# Mutating a minibinder against a primase C-terminal 2 domain-containing protein

The target was a primase C-terminal 2 domain-containing protein from Piscirickettsiaceae, possibly just one domain of it.

Target sequence: MQSKTLTPQQLEGVLDYTPIPNDHNRFVAILTAIKSEFGISGKTAAHQWARRAPNFHSANFSTTWQNIQPVDGVTCAGLYYEAKANGWEG

Starting binder: QKEAEEKLEAKYLAKLWNSTDYASFEKVVQEFKEEVDKNEFSPDFLKSYDALKKAYKKYKKKLEKSTDDQAFAILVLKFFNSVALNQ

Folding the sequences together gives this model.
Amino acid sequence: MQSKTLTPQQLEGVLDYTPIPNDHNRFVAILTAIKSEFGISGKTAAHQWARRAPNFHSANFSTTWQNIQPVDGVTCAGLYYEAKANGWEG
Amino acid sequence: QKEAEEKLEAKYLAKLWNSTDYASFEKVVQEFKEEVDKNEFSPDFLKSYDALKKAYKKYKKKLEKSTDDQAFAILVLKFFNSVALNQ
């Protein structure tokens, strides 16, 4: 990976290749990474990704997203590697 | 060779990304190390591998001591940011 930051367009591409995890802690961690790197600007991409979850509820997403605290030293860098492994061409 | 090396890196880093506890994370680190030790790789690949080694040295004890699943997941995110910054 050449940079620690993704453009918003790259984020959407990466998330297209990022499965919804079965583990709730990983689901929240992915949202945390998006919010930590993109702030409010990442909400639409995060929402579009989260809608793929079998048990998706918009009100639950909004509450979860609102309550997420951005974390220093957290980015979407790990999503890049998972997306690449799943066939994302960047 | 370059494309194969990039796929190998992505494979192992995705396995690390998907780890949910230290035992699984450490096992993948050792598997990757064994792969690197038994084969020859380009200088560019070895530079990328060195970035991973530096990040692992920085985060190993924190990952090992983490007893909360959410804290572990956040540490994995920090680990990956560190890998990216080391490159």
């Amino acid at each position: 990976m050449q940079s620690k930051t993704l453009t918003p367009q790259q984020l959407e591409g990466v998330l297209d290749y990022t499965p919804i995890p079965n583990d709730h802690n990983r689901f929240v961690a992915i949202l945390t990474a998006i919010k930590s790197e993109f702030g409010i600007s990442g909400k639409t991409a995060a929402h579009q990704w989260a809608r793929r979850a079998p048990n998706f509820h918009s009100a639950n997403f909004s509450t979860t997203w609102q309550n997420i605290q951005p974390v220093d030293g957290v980015t979407c860098a790990g999503l890049y590697y998972e997306a690449k492994a799943n066939g994302w061409e960047g | 060779q370059k494309e194969a090396e990039e796929k190998l890196e992505a494979k192992y880093l995705a396995k690390l990304w998907n780890s949910t506890d230290y035992a699984s994370f450490e096992k993948v680190v050792q598997e990757f190390k064994e792969e690197v030790d038994k084969n020859e790789f380009s200088p560019d690949f070895l530079k990328s591998y060195d970035a991973l080694k530096k990040a692992y040295k920085k985060y190993k004890k924190k990952l090992e001591k983490s007893t909360d699943d959410q804290a572990f997941a956040i540490l994995v995110l920090k680990f990956f940011n560190s890998v990216a910054l080391n490159q």

All structures and effects described here were computed, and none was measured.

## 1. Position 78

The interface after p.Lys78Gln was predicted to be about as stable as before, so the starting design remained the baseline. On binder helix 4, both lysine and glutamine leaned against target Val74, and glutamine added a hydrogen bond to the backbone of target Asp72. Neither that bond nor the positive charge seemed decisive.

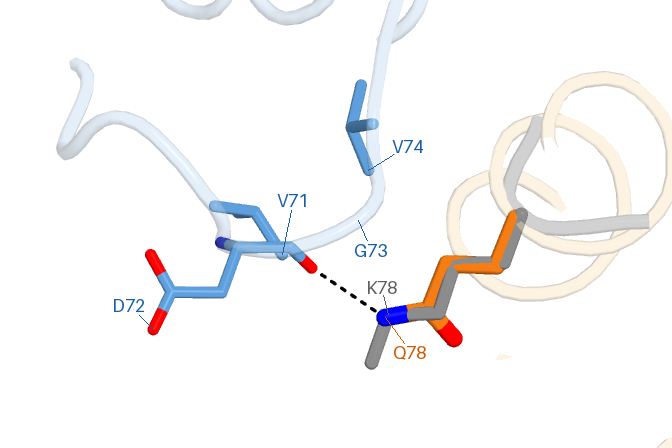
p.Lys78Gln near target Asp72 and Val74, with the old side chain gray, the new one orange and target residues blue. Dashes in these pictures mark polar contacts in a single prediction; the text follows the consensus of the predictions, so the two can differ.

## 2. Position 77

Per the model, p.Leu77Arg severely impaired recognition and was dropped. Leucine on helix 4 had rested against target Ala29, Ala33 and Val74, whereas the mutant could not be placed reliably. A long, charged side chain probably suited this nonpolar patch poorly.

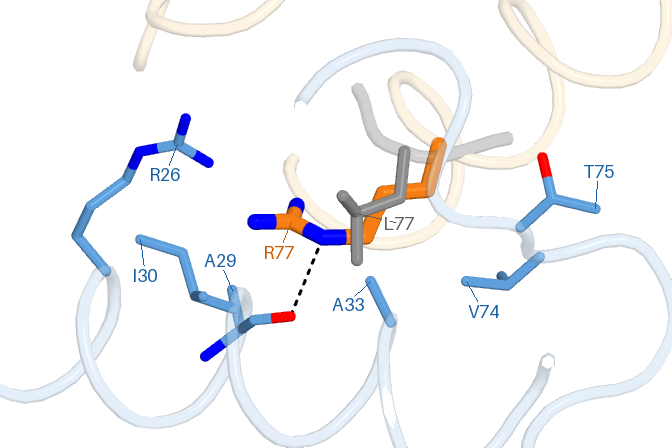
p.Leu77Arg near target Ala29, Ala33 and Val74.

## 3. Positions 74 and 77

With p.Ile74Asp and p.Leu77Val, the complex was expected to form far less readily, and neither was kept. No dependable binding mode emerged. Aspartate put a charge where binder Ile74 had covered target Thr32, while valine shortened the neighboring nonpolar anchor. Either or both could have been responsible.

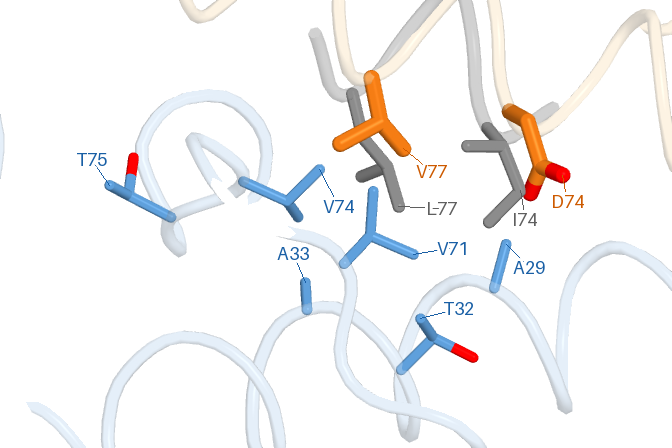
p.Ile74Asp and p.Leu77Val near target Ala29, Thr32, Ala33 and Val74.

## 4. Positions 77 and 80

The pairing of p.Leu77Ile and p.Phe80His was unfavorable for predicted binding, and the baseline stood. Isoleucine still reached target Ala29 and Val74 but missed Ala33. Also on helix 4, phenylalanine had covered target Ala77, Gly78 and Tyr81, while the smaller, more polar histidine retained only Gly78. Thinner packing at either site may have outweighed new contacts between helix 1 and target Glu82.

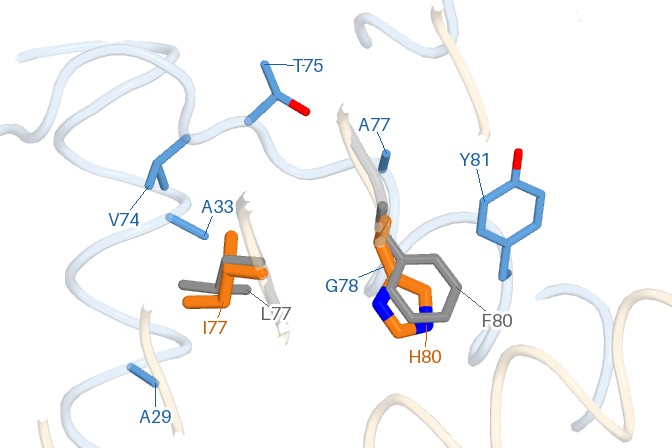
p.Leu77Ile and p.Phe80His near target Ala33, Val74, Gly78 and Tyr81.

## 5. Position 85

The next mutation was p.Leu85Met, and predicted binding showed no real change. Neither side chain, near the end of helix 4, touched the target consistently, which probably explained the indifference. Leucine stayed.

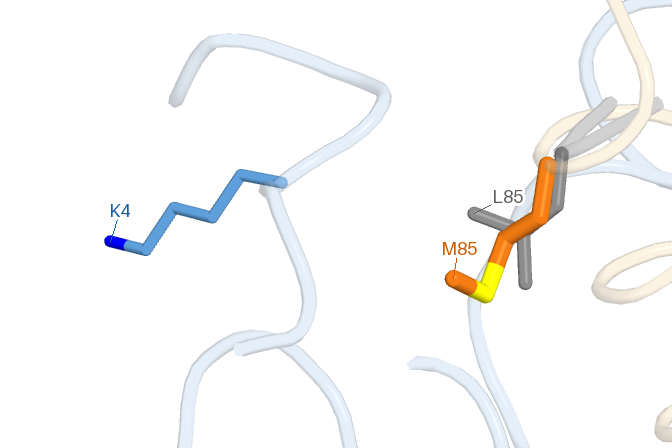
p.Leu85Met with target Lys4.

## 6. Position 69

After p.Asp69Glu, the modelled interface was about as stable as the baseline's, and aspartate was retained. This helix 4 residue had only grazed target Asn25. The longer glutamate hydrogen-bonded to it but also brought its negative charge near target Asp23, so attraction and repulsion may have cancelled.

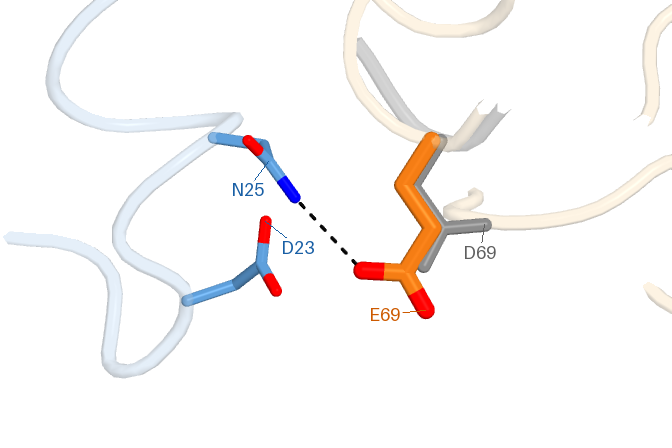
p.Asp69Glu near target Asp23 and Asn25.

## 7. Position 73

According to the model, p.Ala73Tyr enhanced recognition, and this mutant became the baseline. Alanine on helix 4 had scarcely reached target Asn25 and Ala29. Tyrosine lay against target Asp23, Asn25 and Arg26 and hydrogen-bonded to Asp23. A ring with a polar tip apparently suited this underused surface, even though binder Ala84 lost touch with target Lys4 and binder Asp69 now sat near the like-charged Asp23.

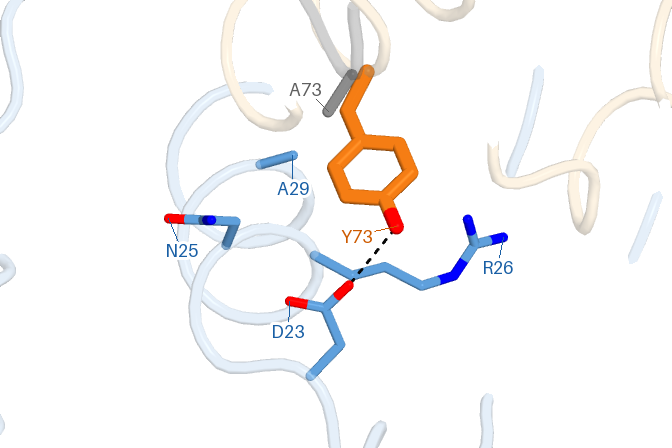
p.Ala73Tyr near target Asp23, Asn25, Arg26 and Ala29.

## 8. Position 19

With p.Ser19Ala, the complex was expected to form about as readily, so serine stayed. This binder loop residue only brushed target Arg26 in either form, suggesting that its hydroxyl contributed little.

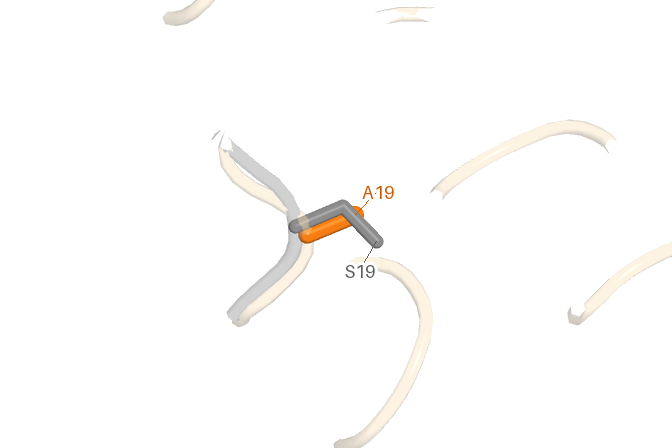
p.Ser19Ala, with no target residue close enough to be drawn.

## 9. Position 18

The computed effect of p.Asn18Leu was favorable, and it joined the baseline. Asparagine on helix 1 had hydrogen-bonded to target Arg26. In the mutant, the binder backbone at Leu18 and Ser19 bonded to that arginine instead. Binder Glu9 also met target Tyr81, and binder Gln70 met target Val28, although binder Trp17 stopped packing against Arg26. The benefit may have come from a small reseating of the binder rather than from leucine's own contacts.

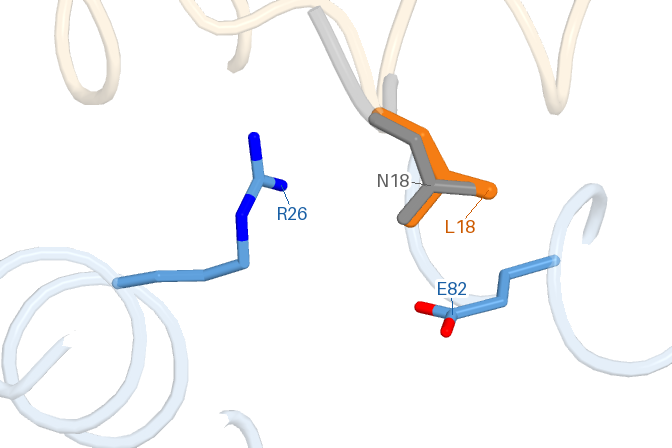
p.Asn18Leu near target Arg26 and Glu82.

## 10. Position 73

The binder then received p.Tyr73Arg, which brought a steep decline in predicted binding and was discarded. Tyrosine's packing and its hydrogen bond to target Asp23 disappeared, and the new positive charge sat close to target Arg26. The Ser19 backbone bond to Arg26 went too. A nearby aspartate might make arginine look attractive, but repulsion and the loss of the ring probably dominated.

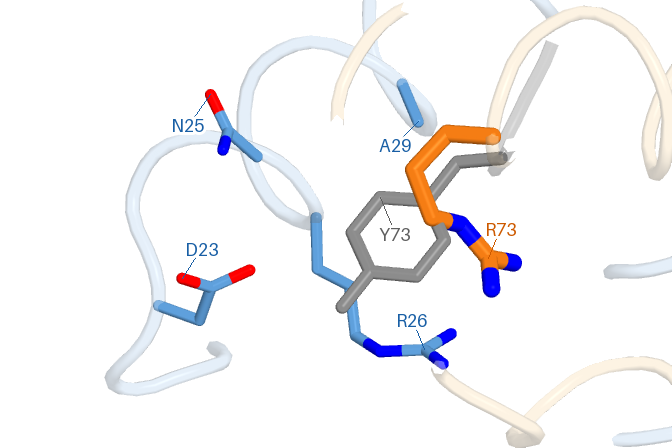
p.Tyr73Arg near target Asp23, Asn25 and Arg26.

## 11. Position 80

The predicted interface after p.Phe80Tyr was roughly as stable as before, and phenylalanine stayed. Tyrosine preserved the packing on target Ala77, Gly78 and Tyr81, and the residue gained a backbone hydrogen bond with target Ser3. Helix 1 picked up target Met1, but binder Leu77 lost target Ala29 and binder Asn81 lost its bond to target Gly73. These shifts may have offset one another.

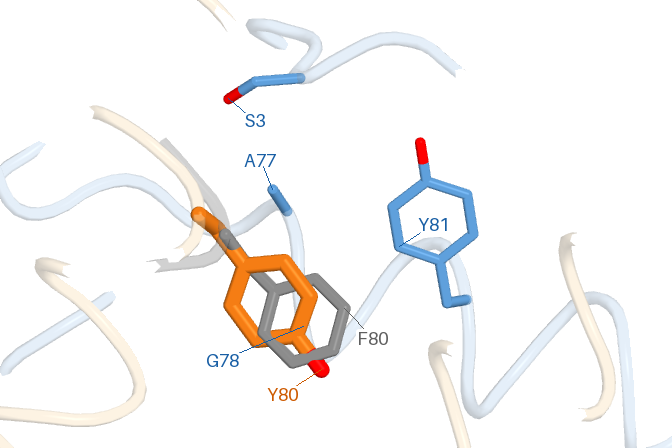
p.Phe80Tyr near target Ser3, Ala77, Gly78 and Tyr81.

## 12. Position 74

In the model, p.Ile74Val impaired recognition and was not adopted. Isoleucine had packed against target Thr32, whereas valine merely skimmed target Val71 and Val74. Both side chains are nonpolar and beta-branched, so the cost probably came from lost reach.

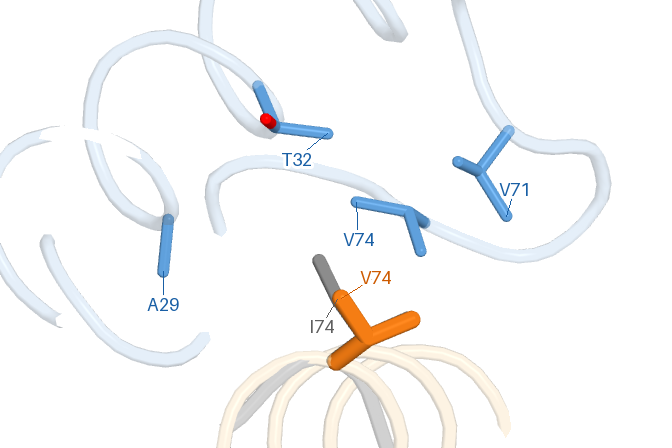
p.Ile74Val near target Thr32, Val71 and Val74.

## 13. Position 69

Given p.Asp69Tyr, the complex was predicted to form as readily as the baseline's, which was kept. Tyrosine rested on target Asn25, as aspartate by now did, and removed the like-charge pairing with target Asp23. Together with the glutamate mutant, this suggested that charge here mattered little.

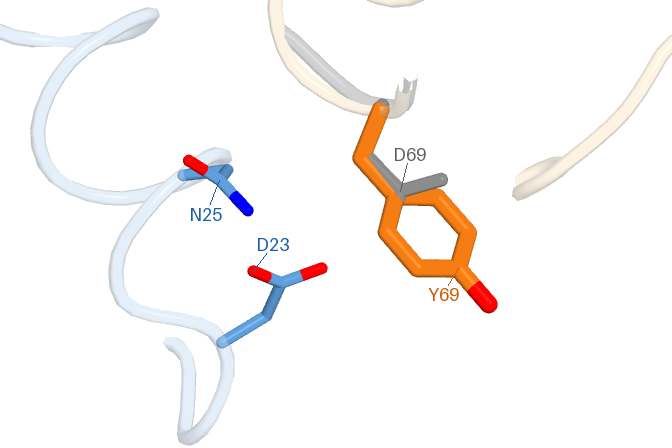
p.Asp69Tyr near target Asp23 and Asn25.

## 14. Positions 10 and 17

Together, p.Ala10Ile and p.Trp17Phe were favorable for modelled binding, and both entered the baseline. On helix 1, isoleucine packed against target Lys84 and Ala85, which alanine had by then only grazed. Phenylalanine kept tryptophan's contacts with target Gly78, Leu79 and Glu82 and the backbone bond to Arg26. It gave up Ile30 and the hydrogen bond to Glu82, but gained packing on Arg26.

The backbone bonds from binder Leu18 and Ser19 to Arg26 also vanished, while binder Ala14 met target Tyr81. Better nonpolar fit may have outweighed the lost bonds, but neither mutation was tested alone.

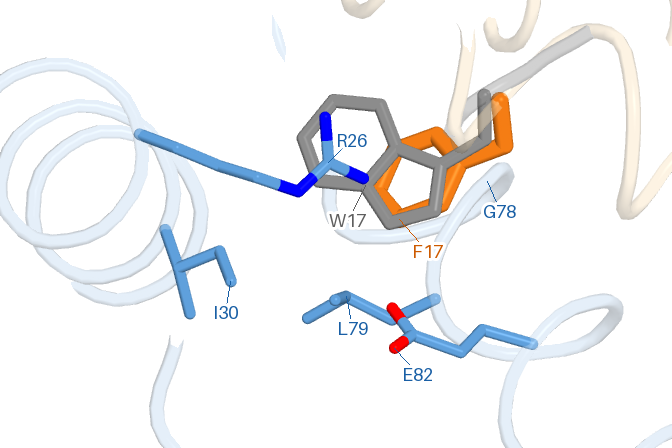
p.Trp17Phe near target Arg26, Ile30, Gly78, Leu79 and Glu82.

## 15. Positions 18 and 77

The next mutant carried p.Leu18Met and p.Leu77Val; its predicted binding fell sharply, and it was set aside. Binder Leu18 had been resting on target Glu82, and Leu77 on target Ala29, Ala33 and Val74, but the mutant had no reliable placement. The same valine had appeared in mutant 3 with a similar result, making it the likelier suspect, though it was never isolated.

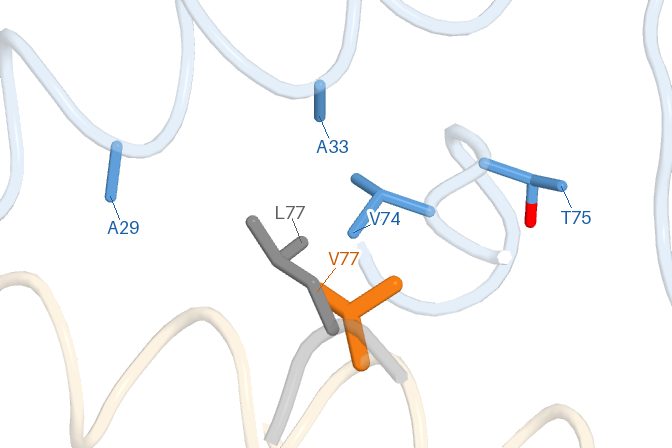
p.Leu77Val near target Ala29, Ala33 and Val74.

## 16. Position 85

The computed interface after p.Leu85Ile was about as stable as before, so leucine remained. Like methionine earlier, isoleucine found no lasting contact with the target.

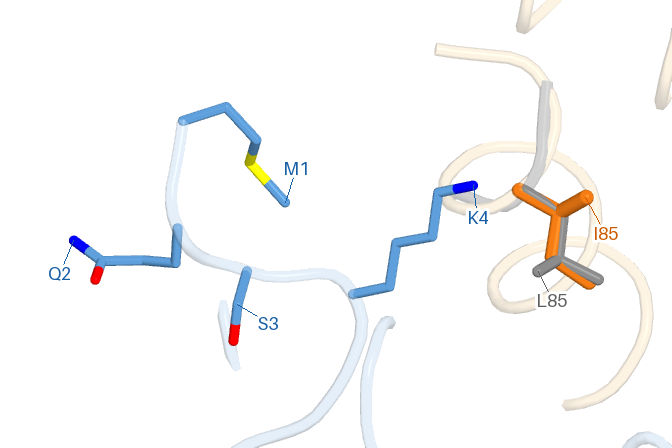
p.Leu85Ile with target Met1, Gln2, Ser3 and Lys4.

## 17. Position 81

Per the model, p.Asn81Ser left recognition intact and did not displace the baseline. Asparagine on helix 4 had hydrogen-bonded to target Thr75 and the Gly73 backbone. Serine preserved both links and added one to the Thr75 backbone, while losing the packing on Gly73. Either small polar side chain seemed able to engage this target loop.

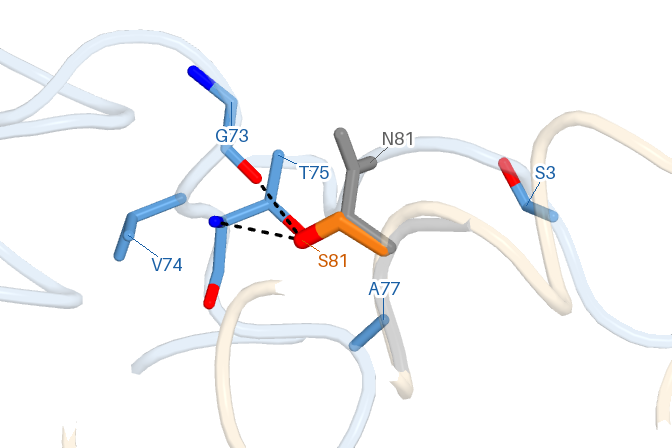
p.Asn81Ser near target Gly73 and Thr75.

## What the predictions favored

The best design was mutant 14, carrying p.Ala10Ile, p.Trp17Phe, p.Asn18Leu and p.Ala73Tyr. Its predicted binding was far better than the starting design's, and its interface was modelled with confidence.

Final binder: QKEAEEKLEIKYLAKLFLSTDYASFEKVVQEFKEEVDKNEFSPDFLKSYDALKKAYKKYKKKLEKSTDDQAFYILVLKFFNSVALNQ

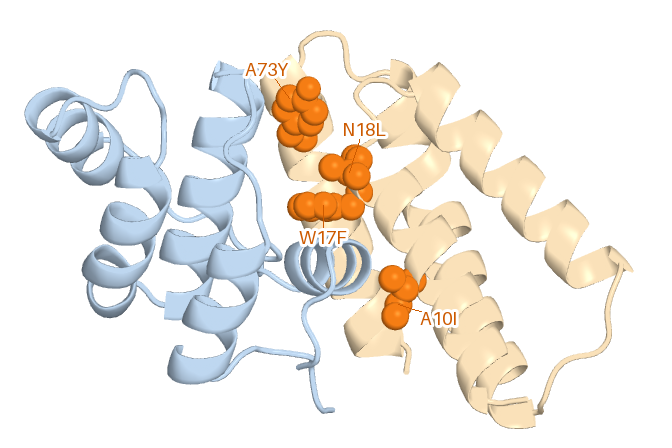
The final complex, with the target pale blue, the binder pale orange and side chains that differ from the start as orange spheres.

On binder helix 4, the predictions favored nonpolar side chains with enough reach: Ile74 against target Thr32, and Leu77 against target Ala29, Ala33 and Val74. They also favored binder Tyr73 across target Asp23, Asn25 and Arg26, and phenylalanine or tyrosine at position 80 over target Ala77, Gly78 and Tyr81. A small hydrogen-bonding residue at binder position 81 served the target's Gly73 to Thr75 loop.

On helix 1, the preferred set was nonpolar: Ile10 against target Lys84 and Ala85, Phe17 between target Arg26 and Gly78, Leu79 and Glu82, and Leu18 beside Glu82. Binder Leu13 and Ala14 against target Tyr81, and a salt bridge from binder Glu6 to target Lys84, completed that side, though none was mutated.

The clearest things to avoid were arginine at binder position 73 or 77 and shortening Ile74. Every mutant that replaced Leu77 was predicted to bind worse, although most carried another mutation. Binder positions 19, 69, 78 and 85 tolerated the substitutions tried, and an extra hydrogen bond at the margins was not enough to improve predicted binding.